# Side-chain substitutions in a nanobody against a DUF1127 protein

The target is a small DUF1127 domain-containing protein from Sedimentitalea.

Target sequence: MTHALTLPFEGLGLVHRLIAGFKAAQARRAAFNRAYAELQMLSDRELMEFGLHRSDLVDLARDQAEQA

Starting nanobody, numbered sequentially along the chain: QVQLVESGGGVVQAGGSLRLSCAASGSIRDAYAAAWYRQAPGNVRRLVAAISGGGRTINYEDSVRGRFTISRDNAENTVSLQMNSLKPEDTAIYYCNVLSYSYSAGRLSTSWGQGTQVTVSS

Here is the predicted structure of the unmutated complex.
């Protein structure tokens, strides 16, 4: 009895923390995907004129995601 | 639309220091990247330093690495370039540049300032 009652309360608290963590991870993923898609729309010429290489875009997208 | 104004340029002796500042009219918090470029007389505009929107990625032209420091301050809405150990070959017009989303263009686009002159005398 006590064991079963304890498990629901611990499980509920853990579930809430997991859901919050999942939502935060989804937000970072969404921010990354959005930024990466926008950056990939730039042509090689446009990237060069801004001083970027296509290899830099992952780092820029990750940077945007970390601000999410 | 972000509008940019550079300041802090001037004339300085070799070995001296200057701090350039780029003030934005819109928030640079949403910018993907900001950079400083320079254009010496008779040359094309070239990248000097770049910093990502959140500041996690920083790049420098080899000739300025260790002497120049790019930074951004979202609270002040500025991008700065601290220039130390200046050399005559650093003489140029310095331009600020920001890469951000433009809703009117439906894509990322760049914004440029009008430039600030830096002259390093020997």
């Amino acid at each position: 009895m006590t064991h079963a009652l304890t498990l629901p309360f611990e499980g509920l608290g853990l579930v809430h923390r997991l859901i919050a963590g999942f939502k935060a991870a989804q937000a970072r993923r969404a921010a990354f995907n959005r930024a990466y898609a926008e950056l990939q729309m730039l042509s090689d010429r446009e990237l060069m004129e801004f001083g970027l290489h296509r290899s830099d875009l992952v780092d820029l997208a990750r940077d945007q995601a970390e601000q999410a | 639309q972000v509008q940019l104004v550079e300041s802090g340029g001037g004339v300085v002796q070799a070995g001296g220091s200057l701090r350039l500042s780029c003030a934005a009219s819109g928030s640079i918090r949403d910018a993907y990247a900001a950079a400083w470029y320079r254009q010496a007389p008779g040359n094309v505009r070239r990248l000097v330093a770049a910093i990502s929107g959140g500041g996690r990625t920083i790049n420098y032209e080899d000739s300025v690495r260790g002497r120049f420091t790019i930074s951004r301050d979202n609270a002040e809405n500025t991008v700065s370039l601290q220039m130390n150990s200046l050399k005559p070959e650093d003489t140029a017009i310095y331009y600020c540049n920001v890469l951000s989303y433009s809703y009117s263009a439906g894509r990322l686009s760049t914004s440029w300032g009008q430039g600030t002159q830096v002259t390093v005398s020997s």

The site is mostly helical. It combines the target's hydrophobic L39, L42, F50, L52 and L60 with acidic residues, including E38, D63 and E66, and the polar Q64 and Q67. The nanobody's CDR1 lies against target L39, F50 and Q64, CDR2 against D63, and CDR3 against E38, L42 and F50.

All structures and outcomes here are computed, not measured in an assay. Each mutant carries substitutions in the nanobody and is compared with the template, the best design so far, which is initially the starting nanobody.

1. The first mutant combines Y32W, G53E and L99H. In CDR1, Y32 packs against target A35, L39 and Q64. The backbone of G53 in CDR2 hydrogen-bonds to target D63, and L99 in CDR3 rests on target L42 and F50. Predicted affinity decreases, and the template stays. No reliable pose emerges. A carboxylate near D63, a polar ring on a hydrophobic patch or tryptophan's bulk could each be responsible.

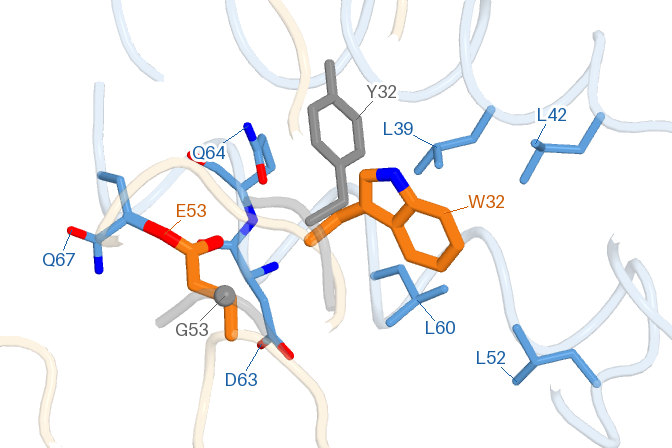
Y32W and G53E near target L39, D63 and Q64, with old side chains gray, new ones orange and target residues blue. The close-ups each come from a single predicted structure, whose polar contacts are dashed; the text goes by what most predictions agree on, which may be fewer bonds.

2. Y32R replaces the ring lying on target L39, while G54D and G55M alter CDR2, where G54 makes a backbone hydrogen bond to target D63 and G55 only grazes it. The combination is predicted to be deleterious and is dropped. Its pose is uncertain, but lost aromatic packing and repulsion between acids are plausible causes.

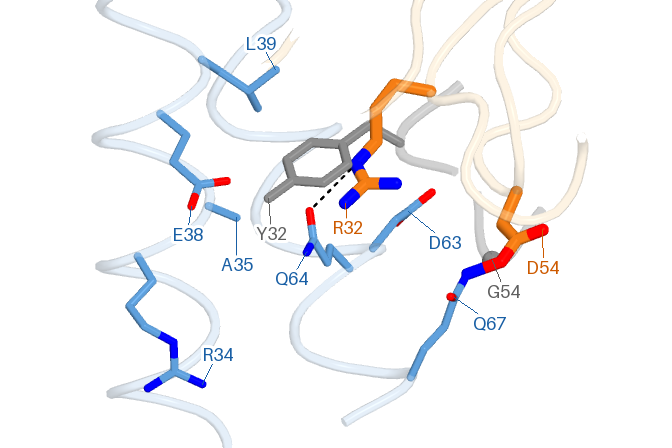
Y32R and G54D with target A35, E38, L39, D63 and Q64.

3. S52G removes a CDR2 hydroxyl that hydrogen-bonds to target D63, and R107K shortens a CDR3 side chain that forms a salt bridge with target E46. The mutant is predicted to be neutral, so the template is kept. Both interactions disappear, while the G53 backbone gains a hydrogen bond to target Q67. Neither original interaction seems essential.

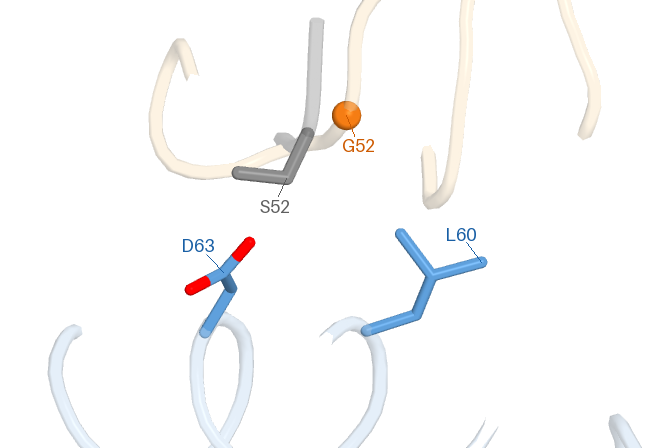
S52G beside target L60 and D63.

4. A31S, G55S and L108I come next. The A31 backbone in CDR1 bonds to target Q64, G55 brushes target D63, and L108 in CDR3 packs on target E38, L39 and L42. Predicted affinity is essentially unchanged, as is the template. All these contacts persist, probably because a backbone bond needs no particular side chain and isoleucine resembles leucine.

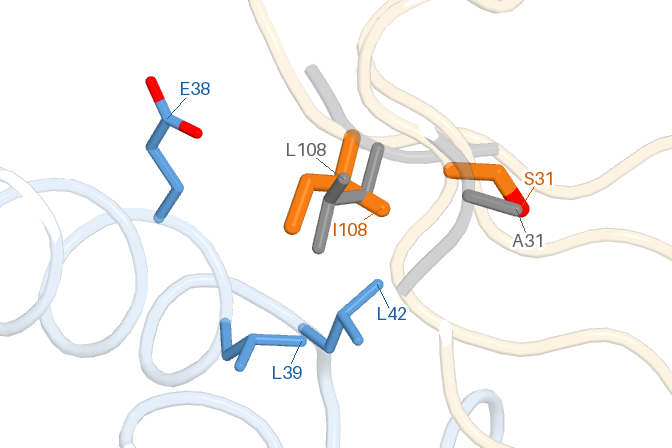
L108I and A31S, with target E38, L39 and L42.

5. Y32D and L108G alter residues that both pack against target L39. The result is a predicted loss, and the pair is discarded. The complex cannot be modelled with confidence. Stripping away this nonpolar surface, while placing an acid near target E38, is a likely explanation.

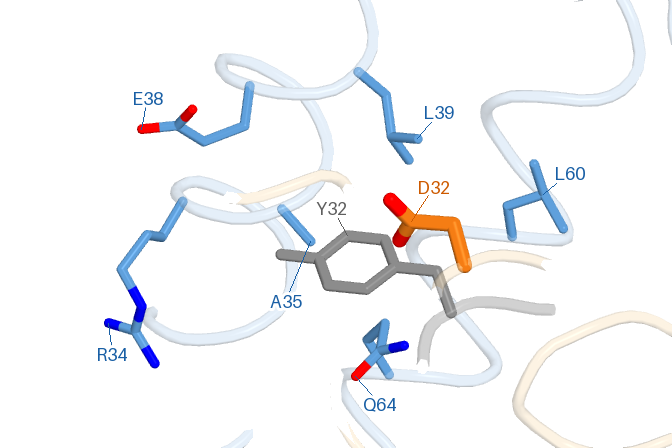
Y32D among target A35, E38, L39 and Q64.

6. A33G removes a CDR1 methyl group that touches target F50, and T57V replaces a CDR2 threonine at the margin of target D59. The pair is predicted to be harmless but does not displace the template. G33 hardly reaches F50, and V57 only skims target D59 and D63. Such small contacts apparently contribute little.

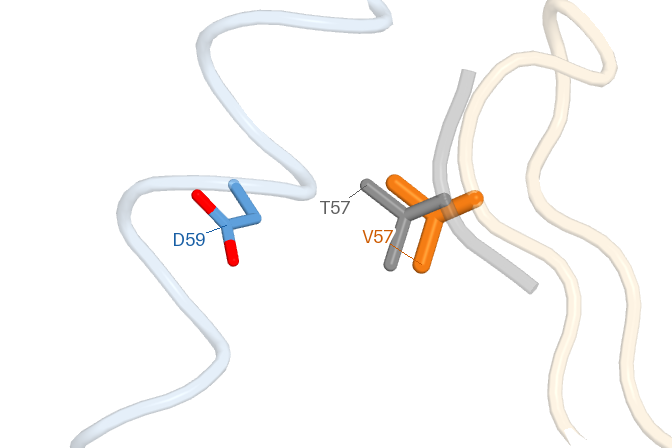
T57V beside target D59.

7. R56L is paired with L99Q. In CDR2, R56 lies along target D63 and E66 and bonds to D63 through its backbone, while L99 covers target L42 and F50. This mutant ranks lower and is set aside. There is no dependable pose, but both substitutions look chemically mismatched: one removes a positive charge beside acids, and the other puts an amide on a hydrophobic patch.

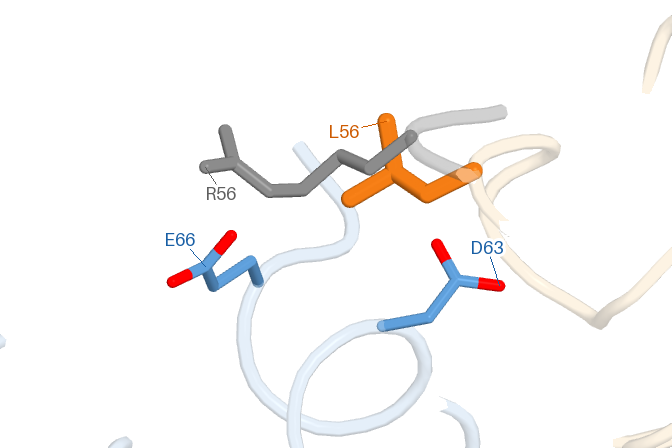
R56L beside target D63 and E66.

8. G53K adds a long side chain where the backbone bonds to target D63, and L108V shortens the leucine on target E38, L39 and L42. The predicted effect is neutral, and the template remains. K53 loses the bond and V108 loses L39, while nanobody T110 gains a hydrogen bond to target E49. Small losses and gains may cancel.

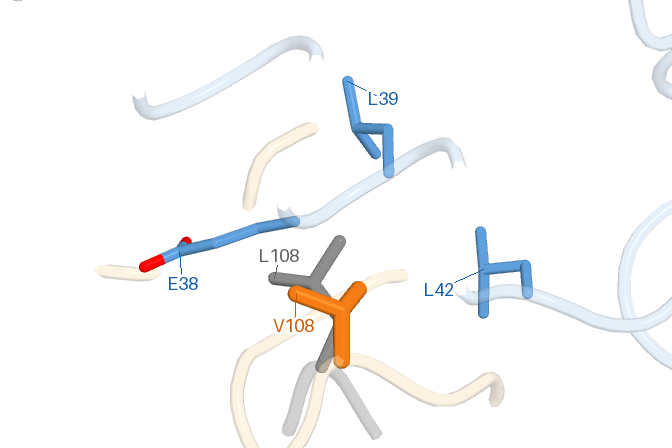
L108V with target E38, L39 and L42.

9. A33L enlarges the alanine on target F50, and R56K exchanges the arginine on target D63 and E66 for another base. Predicted affinity increases, and this mutant becomes the template. L33 extends beyond F50 to target L52 and L60, whereas K56 retains only packing on D63. The nanobody's framework L47 now meets F50, and a backbone bond to target Q64 shifts from A31 to R29. Fuller hydrophobic packing probably explains the gain, although neither substitution is tested alone.

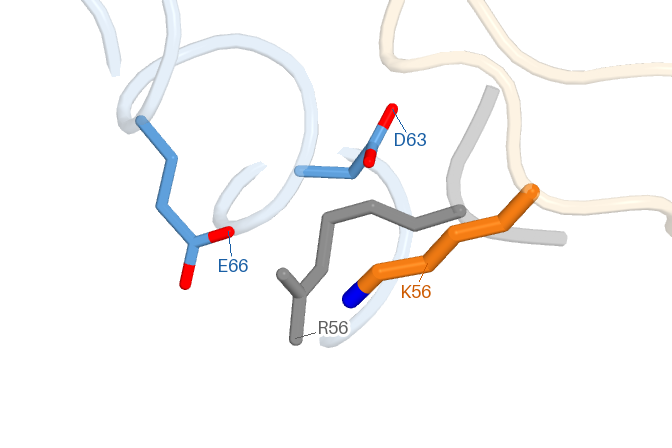
R56K beside target D63 and E66, with the two designs superimposed.

10. A31G, G53A and I58L follow. A31 now barely reaches target Q64, the G53 backbone bonds to target Q67, and I58 in CDR2 has no stable partner. The mutant ranks level with the template, which is retained. The A53 backbone bonds to target D63 instead, and L58 grazes target L52 and L60. Some neighboring contacts lapse, but these modest changes seem to be accommodated.

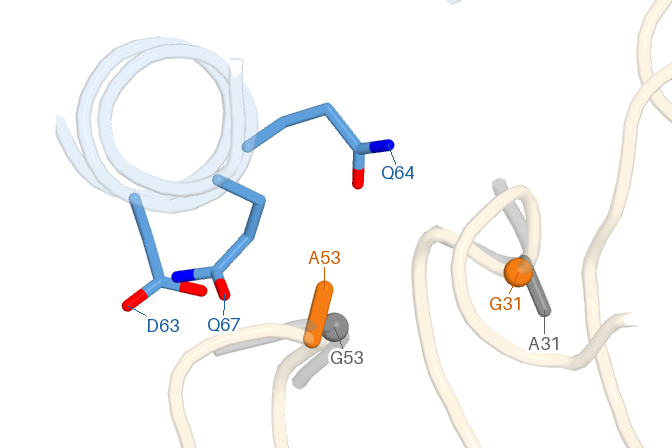
G53A and A31G near target D63, Q64 and Q67.

11. R29H, Y32I and L33D all fall in CDR1. The R29 backbone bonds to target Q64, Y32 packs on target A35, E38, L39 and Q64, and L33 sits against target F50, L52 and L60. A large predicted loss rules the mutant out. No reliable pose is found. Burying an aspartate among hydrophobic residues should be costly, and losing the tyrosine ring may add to the penalty.

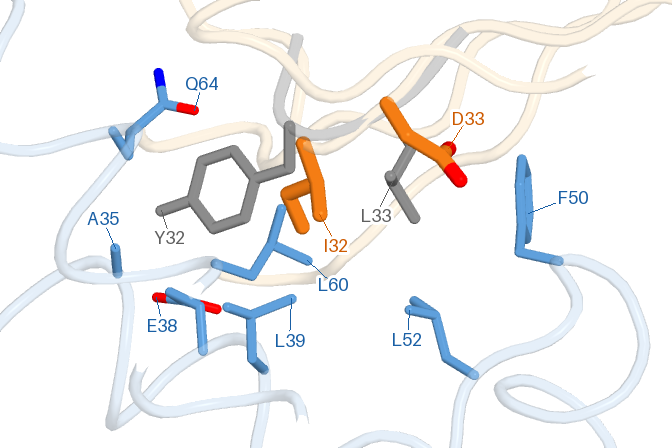
Y32I and L33D with target L39, F50, L52, L60 and Q64, with the two designs superimposed.

12. R29I and Y32D change the same Q64-bonded arginine and the tyrosine on target E38 and L39, leaving L33 in place. Predicted affinity decreases sharply, so the template stands. The pose is again uncertain. Y32D is the stronger suspect, since it trades broad packing for a charge likely to repel E38, whereas R29 bonds through its backbone.

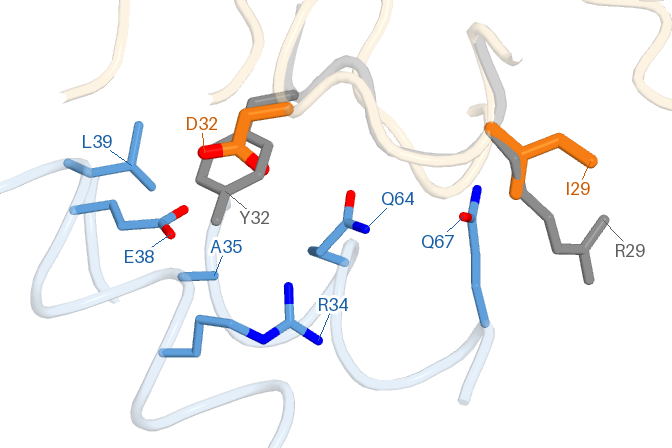
Y32D and R29I with target A35, E38, L39, Q64 and Q67.

13. G53H and L108W introduce rings at the glycine bonded to target Q67 and the leucine on target E38, L39 and L42. The pair is predicted to be harmful and is not kept. H53 packs on target Q64 and Q67, and W108 keeps leucine's partners while bonding to the E38 backbone. However, nanobody R29, Y32 and K56 each lose a contact, suggesting that the added bulk displaces other parts of the interface.

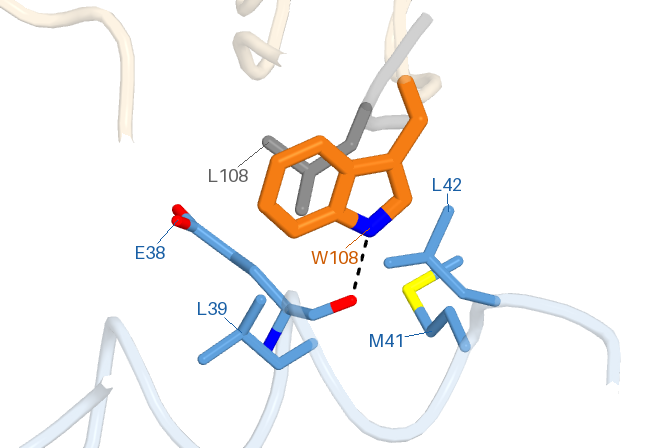
L108W against target E38, L39, M41 and L42.

14. S52D and G55R put opposite charges into CDR2, where S52 hydrogen-bonds to target D63 and G55 lightly touches it. Predicted affinity hardly moves, and the template is unchanged. D52 packs on target L60 and D63 despite the like charge of the latter, and R55 just reaches target Q67. The contacts do not explain this tolerance, though arginine may offset the added acid.

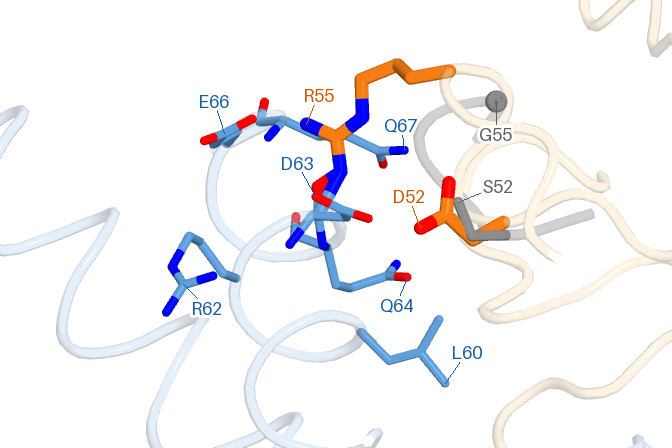
S52D and G55R near target L60, D63, E66 and Q67.

15. L33G deletes the side chain on target F50, L52 and L60, and I58T changes a residue with no lasting contact. The mutant ranks lower and is dropped. It gives no trustworthy pose. Glycine was tolerated in place of alanine in mutant 6, so the likely cost here is the extra packing that leucine supplies.

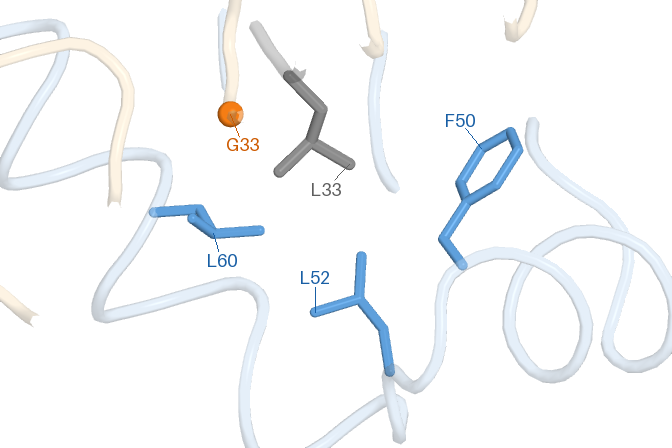
L33G with target F50, L52 and L60.

16. S102D and L108N make CDR3 more polar. S102 has no steady partner, while L108 packs on target E38, L39 and L42. The pair is predicted to be beneficial and becomes the template. D102 stays clear of the target, and N108 trades the packing for a backbone hydrogen bond to target E46. Framework Y37 regains packing and a hydrogen bond with target F50, though L33 loses target L60. A shift in pose may underlie the gain, and position 108 evidently need not be hydrophobic.

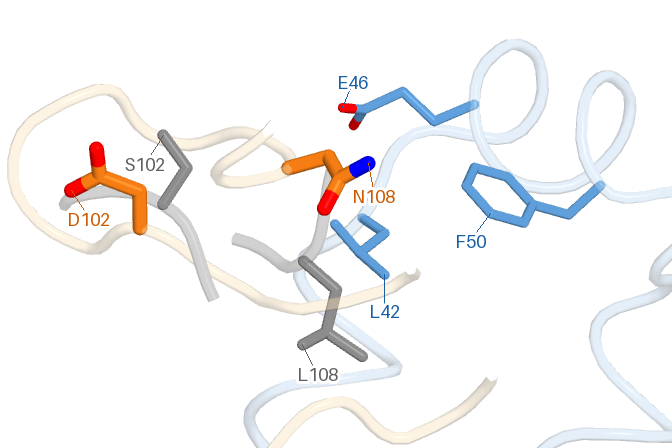
L108N and S102D with target L42, E46 and F50, with the two designs superimposed.

17. R29A, T57I and S109V affect all three CDRs. In this template R29 and S109 make no stable contact, and T57 only brushes target D63. Predicted affinity increases greatly, and the mutant is adopted as the template. I57 packs on target D59 and L60, the A29 backbone bonds to target Q64, and V109 remains out of contact. Nanobody A35 and L47 return to target F50 as Y37 moves to the backbone of target E49. Isoleucine may reach surface that valine missed in mutant 6, but its share of the gain is not isolated.

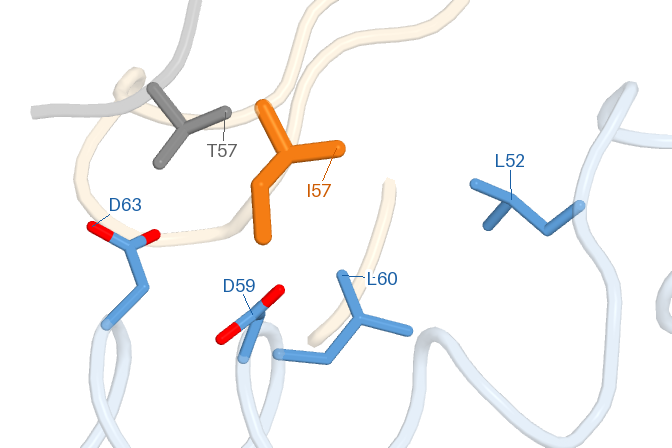
T57I with target L52, D59, L60 and D63.

18. I58K charges a CDR2 position without a steady partner, and T110Q lengthens a CDR3 residue at the edge of target F50. The outcome is predicted to be neutral, leaving the template in place. K58 finds no partner either. Q110 packs on F50 as nanobody N97 loses it, so one contact may simply replace another.

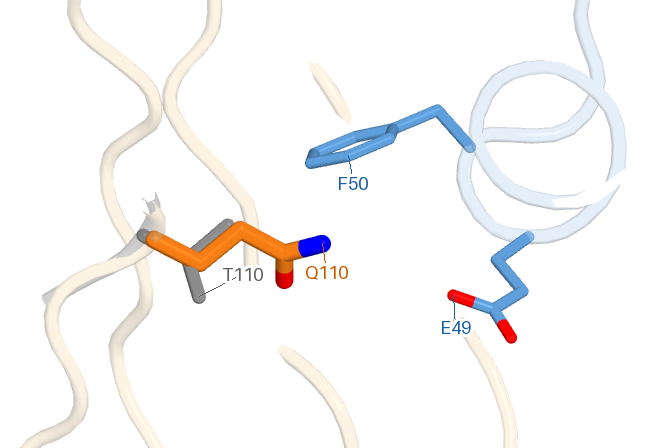
T110Q beside target E49 and F50.

19. K56R, L99M and Y101P are combined. K56 packs on target D63 and forms a salt bridge with target E66, L99 covers target L42 and F50, and Y101 in CDR3 rests on target E38 and M41. The mutant ranks far lower and is rejected. Yet R56 forms salt bridges with both acids, M99 keeps leucine's partners, and P101 loses only M41. These contacts do not account for so large a drop, though proline may distort CDR3.

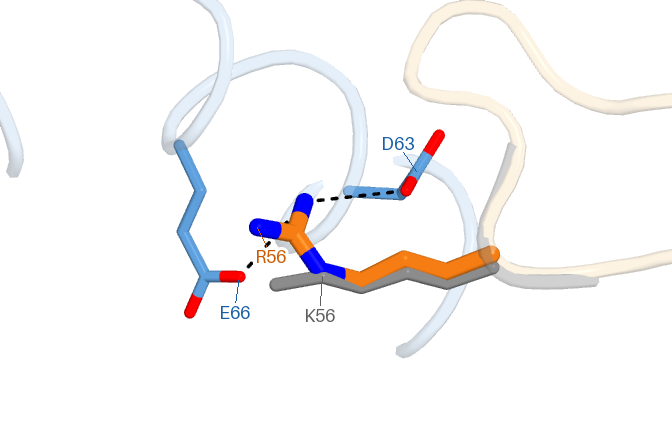
K56R beside target D63 and E66.

The best design is mutant 17, which carries R29A, A33L, R56K, T57I, S102D, L108N and S109V. It ranks far above the starting nanobody, and its interface is predicted with confidence.

Final sequence: QVQLVESGGGVVQAGGSLRLSCAASGSIADAYLAAWYRQAPGNVRRLVAAISGGGKIINYEDSVRGRFTISRDNAENTVSLQMNSLKPEDTAIYYCNVLSYDYSAGRNVTSWGQGTQVTVSS

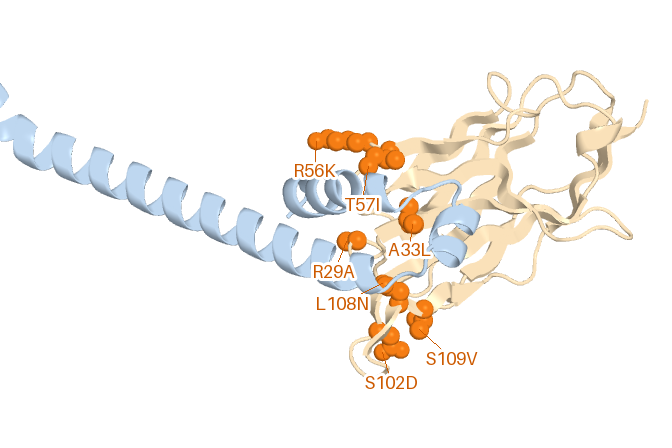
The final complex, with the target pale blue, the nanobody pale orange and side chains that differ from the start as orange spheres.

Against this target, the predictions favor close nonpolar packing around its L42, F50, L52 and L60, supplied by leucines at nanobody positions 33 and 99 and isoleucine at 57, with support from framework L47. They also favor keeping the nanobody's Y32 and Y101, whose rings cover target E38, L39 and M41. Every mutant that replaces Y32 or L99 ranks lower, although always with other substitutions present.

Along the target's acidic D63 and E66, the favored CDR2 has lysine at 56 and glycines at 53 to 55, whose backbones bond to target D63 and Q67. Nanobody positions 31, 52 and 58 appear more permissive, and position 108 accepts asparagine as well as medium-sized aliphatic residues.

The predictions argue against acids at nanobody positions 32, 33, 53 and 54, polar residues at 99, rings at 53 and 108 together, and probably proline at 101. Because the substitutions are made in groups, these preferences remain inferences, and added contacts alone do not ensure a predicted gain.